# Fitting a minibinder to the protein component of ribonuclease P

A tryptophan sits on a strand of the ribonuclease P protein component from an Opitutae bacterium, offering a broad ring amid methionine, lysine and arginine side chains. This patch is the target site for an 89-residue helical minibinder. Every structure and binding effect described here comes from computation, and none has been measured in a laboratory.

Target sequence: MRLRKSWEFKSVKKKGVKHMGSNFWLQIAFDNEDKQIPKLGIITSRRFGNAVNRNKSKRLIREIFRKNIKSFPMGSKSVFIPKPKMLLKSFKSIEREILAAVSNTISK

Starting binder: HLSPEEIYEKEKNKLKEKFKELSKEDLEKLLKIFKELYDITVENGEPVEKYLKNLVEDLVDNYPAVKKDPEKTAKFILKDFKIFMGLDQ

In the starting model, binder Tyr51, Asn54, Phe81 and Phe84 gather around that tryptophan, target Trp25, and the nearby Met20. Acidic binder residues pair with the target's Lys18, Arg47, Lys83 and Lys85. Each variant mutates the best design so far and is compared with it. All mutations are in the binder.

## 1. What does p.Leu31Val do in helix 2?

Result: The variant ranks far better and becomes the best design so far.

Neither leucine nor valine keeps in touch with the target here. Elsewhere, binder Asn54 gains a hydrogen bond to the backbone of target Gly21, while binder Leu55 and Asp58 settle against target Trp25 and Lys83, respectively. The smaller side chain may let the helices seat differently, but the contacts reveal no direct cause.

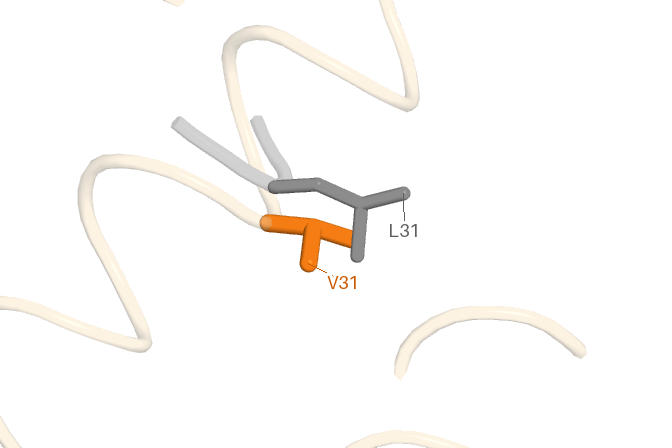
Close-up of p.Leu31Val, with the old side chain gray and the new one orange; target residues, blue in these views, are too distant to appear here. The close-ups each come from a single predicted structure, whose polar contacts are dashed; the text follows the consensus of the predictions, so the two can differ.

## 2. How does p.Glu46Asp affect the loop?

Result: This mutation is predicted to diminish binding sharply, so Glu46 stays.

Binder Glu46 forms a salt bridge with target Lys18. Aspartate has the same charge but is one carbon shorter, and apparently cannot reach. The contacts gained with Val31 also disappear.

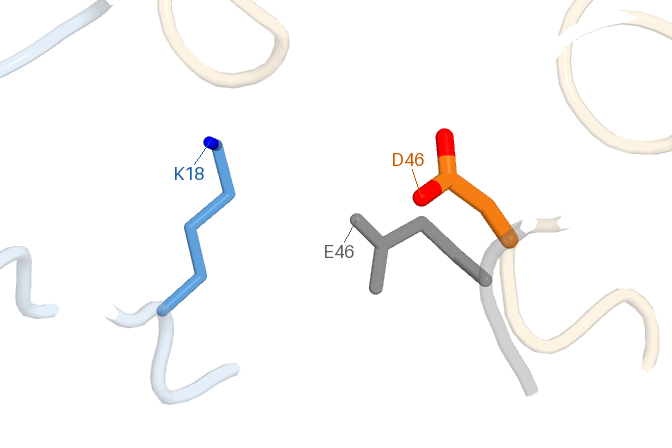
Close-up of p.Glu46Asp with target Lys18.

## 3. What comes of p.Glu57His/p.Asp61Glu/p.Phe84Leu?

Result: The combination ranks far worse and is dropped.

In helix 3, binder Glu57 and Asp61 both pair with target Lys85. In helix 4, binder Phe84 lies among target Lys18, Met20, Trp25, Gln27 and Ile81. The variant has no reliable placement on the target, so its contacts cannot be read. Losing an acid or a large ring could each matter, and this variant cannot separate them.

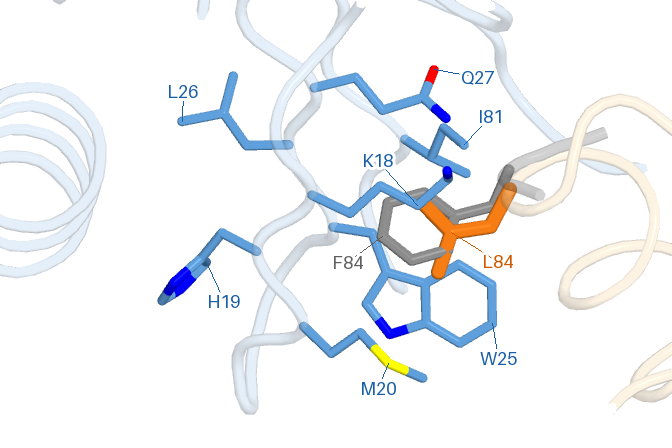
Close-up of p.Phe84Leu with target residues including Lys18, Met20, Trp25, Gln27 and Ile81.

## 4. How does helix 4 respond to p.Asp80Glu?

Result: The design is predicted to bind far worse, and Asp80 remains.

Binder Asp80 hydrogen-bonds to target Ser45 and forms a salt bridge with Arg47. With glutamate, the model cannot place the binder with confidence. The extra carbon probably pushes the acid past the spot where it serves both partners.

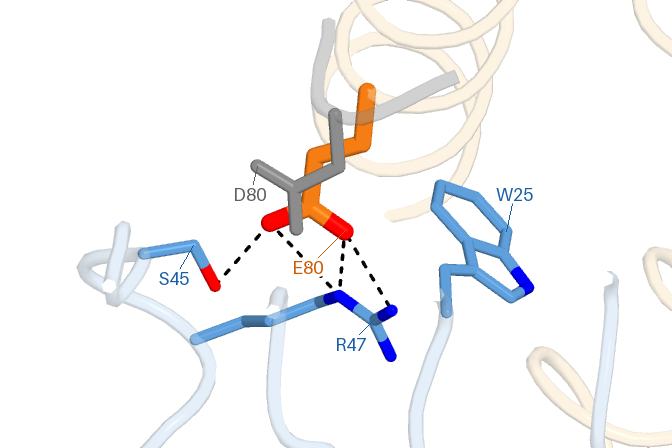
Close-up of p.Asp80Glu with target Trp25, Ser45 and Arg47.

## 5. What happens in helix 3 with p.Asp58Gln?

Result: It ranks far worse and is set aside.

Binder Asp58 pairs with target Arg47 and rests against Lys83, a natural setting for a negative charge. Glutamine is neutral and longer, and the binder's position becomes uncertain. Either the lost charge or the added length could be responsible.

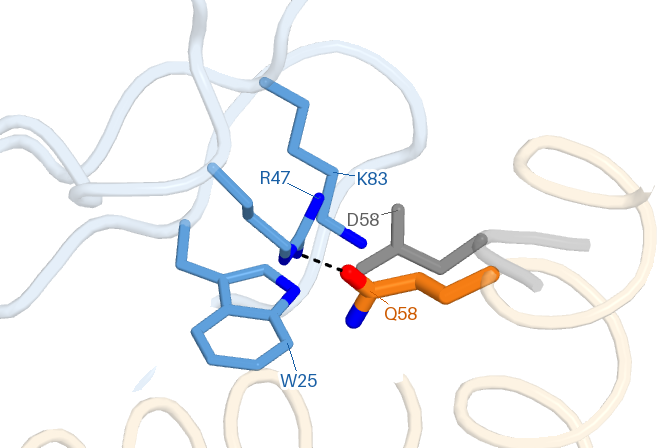
Close-up of p.Asp58Gln with target Trp25, Arg47 and Lys83.

## 6. What is the effect of p.Phe76Leu in helix 4?

Result: The variant is predicted to bind worse, so Phe76 stays for now.

The binder's phenylalanine leans on target Arg47, whereas leucine meets Arg46 instead. The contacts that arrived with Val31 are lost too, suggesting a shift that spreads across the interface.

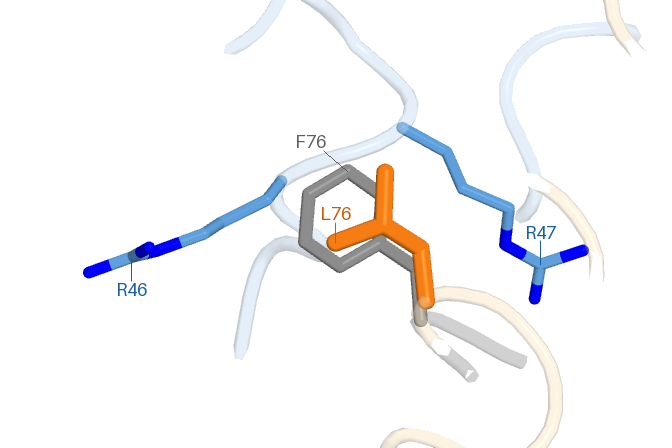
Close-up of p.Phe76Leu with target Arg46 and Arg47.

## 7. And next door, what about p.Lys75Gln?

Result: It ranks better, and Gln75 is carried forward.

Neither side chain makes a lasting contact with the target, and binder Phe84 loses a backbone hydrogen bond to target Gln27. The contacts do not explain the gain. Removing a positive charge may help near so basic a surface.

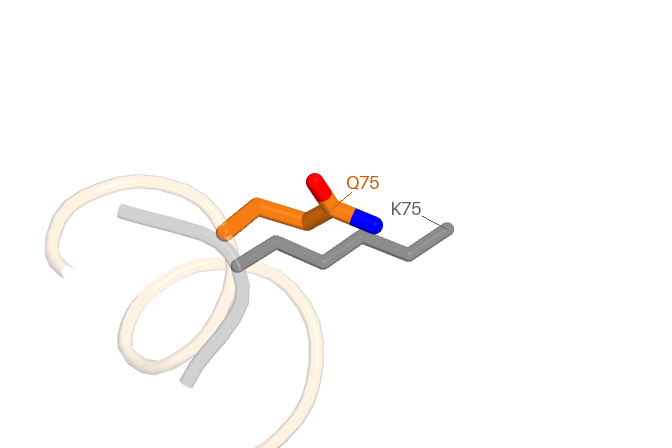
Close-up of p.Lys75Gln, with no target residue near enough to be drawn.

## 8. How does p.Asp58Ser/p.Phe76Asp/p.Lys79Arg fare?

Result: Together these mutations are predicted to diminish binding greatly, and the set is discarded.

Binder Ser58 only grazes target Arg47 and Lys83, with the salt bridge gone. Binder Asp76 hardly reaches target Arg47, where phenylalanine lay against both Arg46 and Arg47. Binder Arg79, replacing a lysine that stood clear, brings positive charge close to target Arg46. Binder Asn54 also loses hydrogen bonds to target Met20, Gly21 and Trp25. No single mutation can be blamed from this variant.

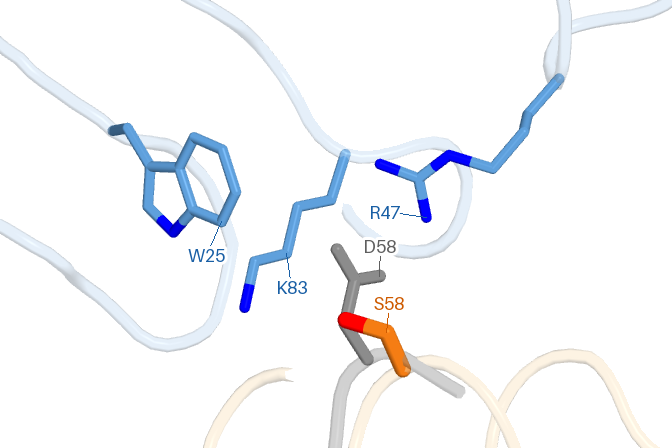
Close-up of p.Asp58Ser within the combined variant, with target Trp25, Arg47 and Lys83.

## 9. What does p.Asp58Ser do alone?

Result: On its own it also ranks far worse. Asp58 is retained.

No dependable model of the complex emerges. Short serine and long glutamine both rank poorly, which points to their shared lack of a negative charge for target Arg47. This mutation could be enough to account for the previous result.

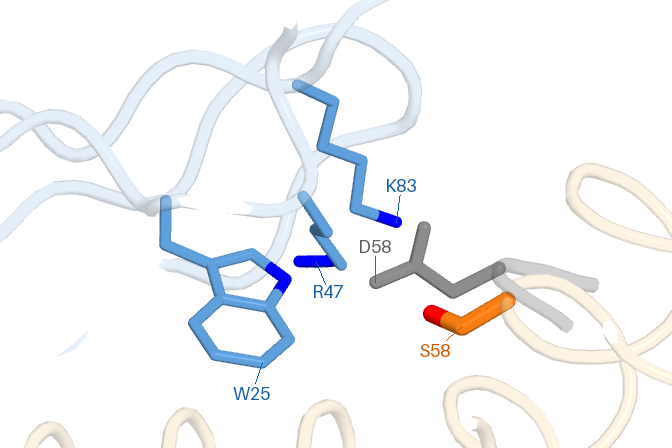
Close-up of the single mutation p.Asp58Ser with target Trp25, Arg47 and Lys83.

## 10. What follows from p.Phe81Thr in helix 4?

Result: Predicted binding is far worse, and the phenylalanine is kept.

Binder Phe81 spans target Met20 and Trp25, while threonine reaches only Trp25. Some contacts form elsewhere, but binder Asn54 loses hydrogen bonds to target Met20, Gly21 and Trp25. A small polar side chain likely leaves this hydrophobic patch underfilled.

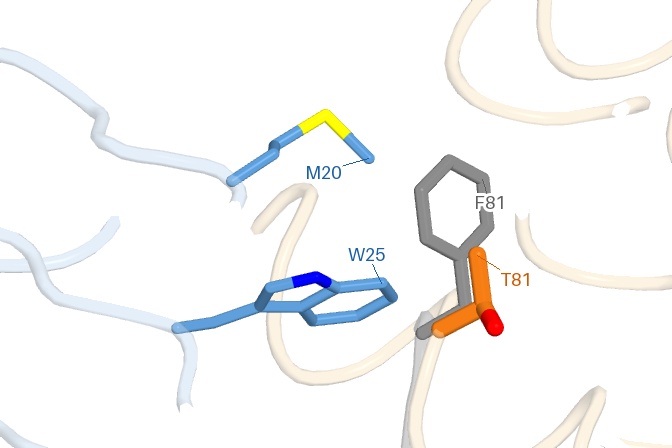
Close-up of p.Phe81Thr with target Met20 and Trp25.

## 11. What difference does p.Phe76Tyr make?

Result: The variant ranks far worse and goes no further.

Tyrosine adds only a hydroxyl and lies against target Arg46 and Arg47, as phenylalanine does. Binder Phe84 trades contact with target Leu26 for a backbone hydrogen bond to Gln27. These modest differences do not explain so large a drop.

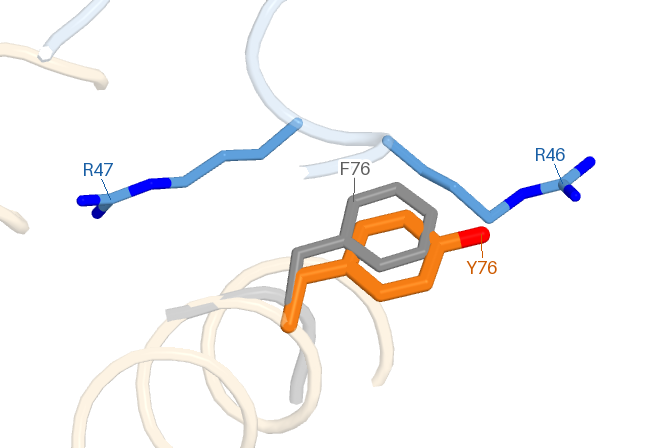
Close-up of p.Phe76Tyr with target Arg46 and Arg47.

## 12. How does p.Ile83Trp play out in helix 4?

Result: The design is predicted to bind worse, so Ile83 stays.

Binder Ile83 touches target Ile43, and tryptophan extends to target Lys13 and Ile81 as well. However, binder Leu55 leaves target Met20 and Trp25, and binder Asn54 loses its bond to the Met20 backbone. The bulky ring may gain its new contacts by nudging helix 3 out of place.

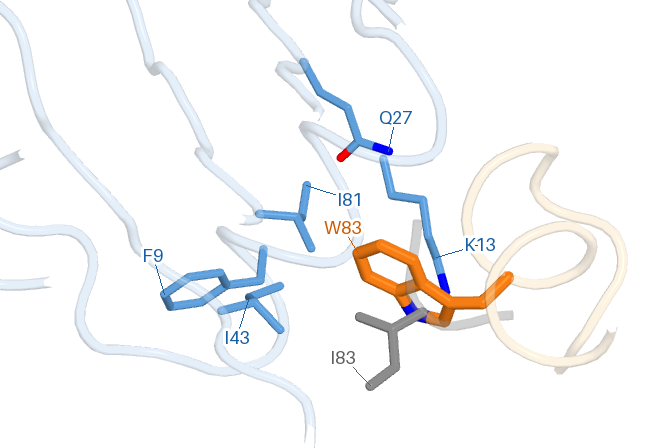
Close-up of p.Ile83Trp with target Phe9, Lys13, Gln27, Ile43 and Ile81.

## 13. What is the outcome of p.Ala65Leu/p.Phe76Asp/p.Lys79Arg?

Result: This set is predicted to boost binding, and all three mutations join the best design so far.

Leu65 in binder helix 3 reaches target Arg47, which alanine does not. Binder Asp76 keeps contact with target Arg46 and Arg47 and offers a complementary charge. Binder Arg79 lies against target Arg46 despite their like charges.

The last two mutations also appear in variant 8, but here Asp58 is intact and Leu65 is added. The gain belongs to the combination.

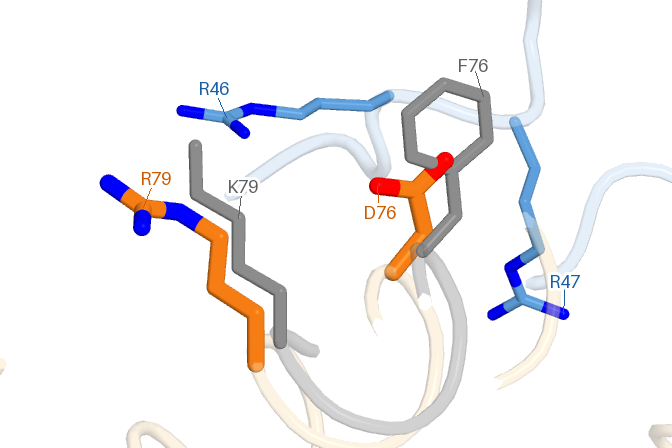
Close-up of p.Phe76Asp/p.Lys79Arg with target Arg46 and Arg47.

## 14. What does p.Asp61Glu do by itself?

Result: It ranks worse and is not adopted.

Both acids rest against target Lys85 and form a salt bridge with it, so the contacts leave the difference unexplained. Glutamate's greater flexibility may make it costlier to hold in place.

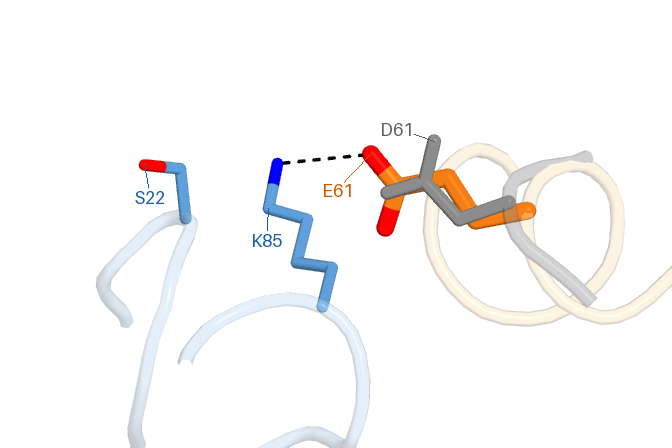
Close-up of p.Asp61Glu with target Ser22 and Lys85.

## 15. Where does p.Asn54Ser/p.Asn62Val/p.Arg79Glu lead?

Result: The variant is predicted to bind far worse and is rejected.

The amide of binder Asn54 hydrogen-bonds to target Trp25 and Lys83 and to the backbone of Met20 and Gly21. Serine only brushes this area. Binder Val62, like the asparagine it replaces, scarcely meets the target, and binder Glu79 gives up the contact with target Arg46. The lost hydrogen bonds are a plausible cause, though no variant isolates them.

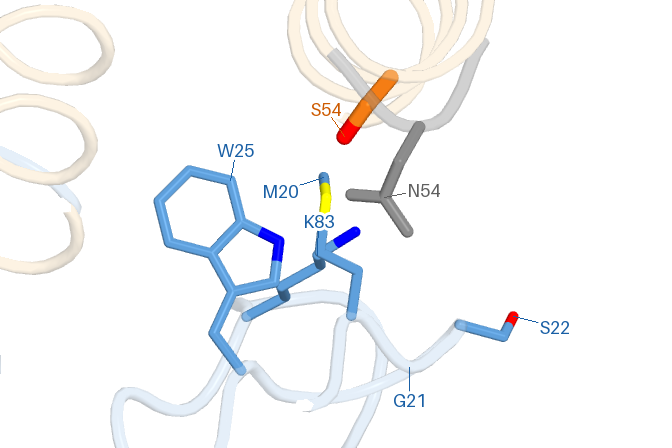
Close-up of p.Asn54Ser with target Met20, Gly21, Ser22, Trp25 and Lys83.

## 16. What happens with p.Val31Leu/p.Tyr51His/p.Leu65Tyr?

Result: The trio ranks far worse, leaving the best design so far unchanged.

Binder His51 still touches target Met20, but Tyr65 loses leucine's contact with target Arg47. Binder Glu46 parts from target Lys18, and binder Asn54 from the target backbone. Leu31 remains away from the interface. Its return reverses the gain of variant 1 and may contribute, as may either companion mutation.

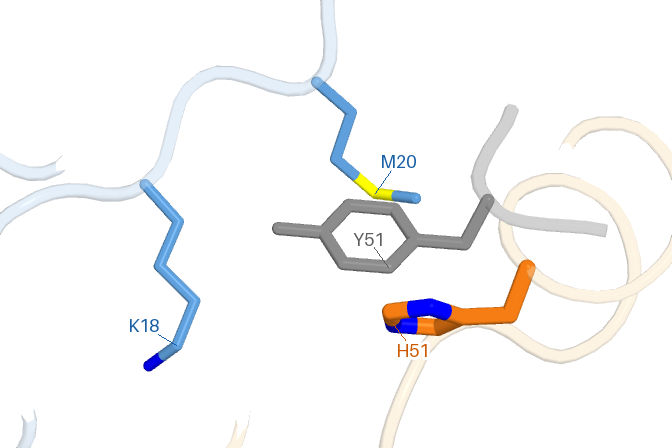
Close-up of p.Tyr51His with target Lys18 and Met20.

## 17. How does helix 3 take p.Lys50Glu/p.Leu55Gln/p.Glu57His?

Result: These mutations are predicted to diminish binding and are left behind.

Binder Glu50 removes a positive charge near target Lys108, but only skims Met20. Binder Gln55 loses leucine's contact with target Met20 and Trp25, and binder His57 loses the salt bridge to target Lys85. Those losses may outweigh any relief from charge repulsion.

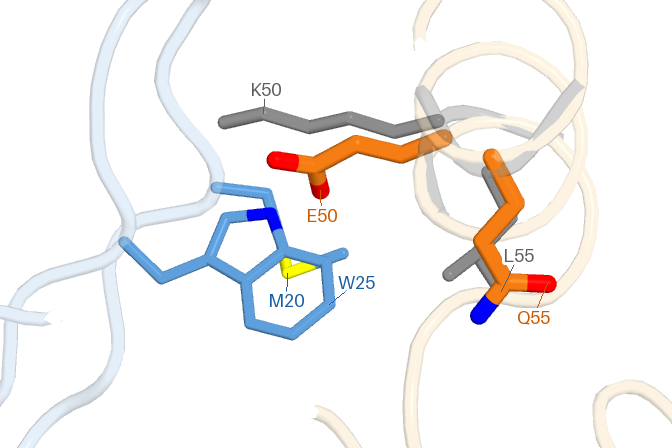
Close-up of p.Lys50Glu/p.Leu55Gln with target Met20 and Trp25.

## 18. What changes with p.Asn62Ser in helix 3?

Result: The variant ranks better, and Ser62 is carried forward.

Binder Asn62 makes only glancing contact with target Arg47 and Pro84. Serine forms a hydrogen bond with Arg47, probably because its compact hydroxyl is better placed than the amide.

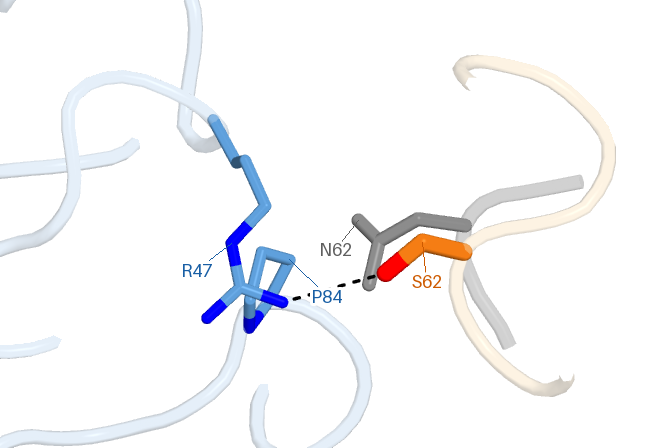
Close-up of p.Asn62Ser with target Arg47 and Pro84.

## 19. What about p.Arg79Lys?

Result: Predicted binding is essentially unchanged, and Arg79 stays.

Lysine no longer rests against target Arg46, though its positive charge remains nearby. The arginine's contact therefore seems to add little in this design.

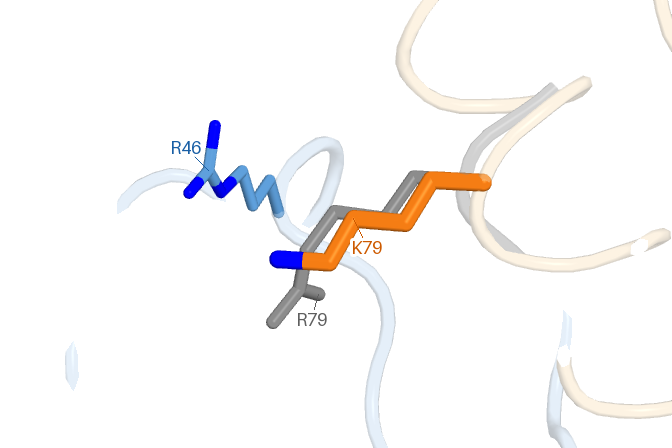
Close-up of p.Arg79Lys with target Arg46.

## What does this target want?

The overall best is variant 18, carrying p.Leu31Val/p.Asn62Ser/p.Ala65Leu/p.Lys75Gln/p.Phe76Asp/p.Lys79Arg. It ranks far better than the starting binder, and its interface is predicted with confidence.

Final binder: HLSPEEIYEKEKNKLKEKFKELSKEDLEKLVKIFKELYDITVENGEPVEKYLKNLVEDLVDSYPLVKKDPEKTAQDILRDFKIFMGLDQ

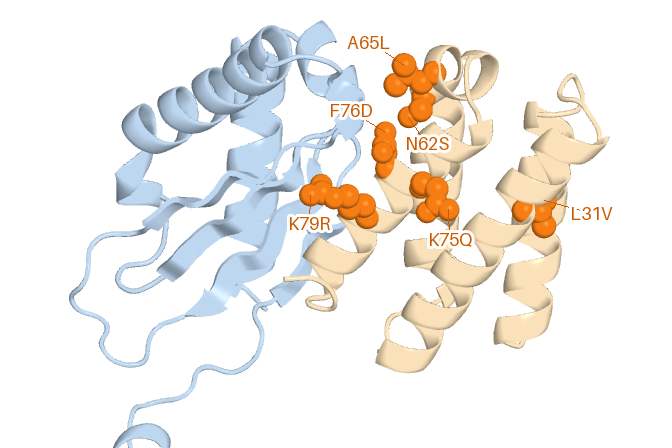
The final complex, with the target pale blue, the binder pale orange and side chains that differ from the start shown as orange spheres.

The predictions favor hydrophobic cover for the strands around target Met20 and Trp25. Binder Phe81 supplies a large ring there, with Tyr51, Leu55 and Phe84 alongside and Asn54 providing hydrogen bonds. Those last four are changed only in combinations, so their individual importance is less certain. Beside target Ile43, isoleucine is preferred to tryptophan at binder position 83.

Target Arg47 is the polar hub. The predictions favor short acids at binder positions 58 and 80 and a serine at 62, with Leu65 and Asp76 supported as part of a set. At the edges, acid length matters: binder Glu46 suits target Lys18, while binder Asp61 suits target Lys85. Away from the interface, binder Val31 and Gln75 both improve the ranking.

The changes to avoid, by these predictions, are neutralizing binder Asp58, swapping aspartate and glutamate at binder positions 46, 61 or 80, shrinking Phe81 to threonine, and putting leucine or tyrosine at binder position 76.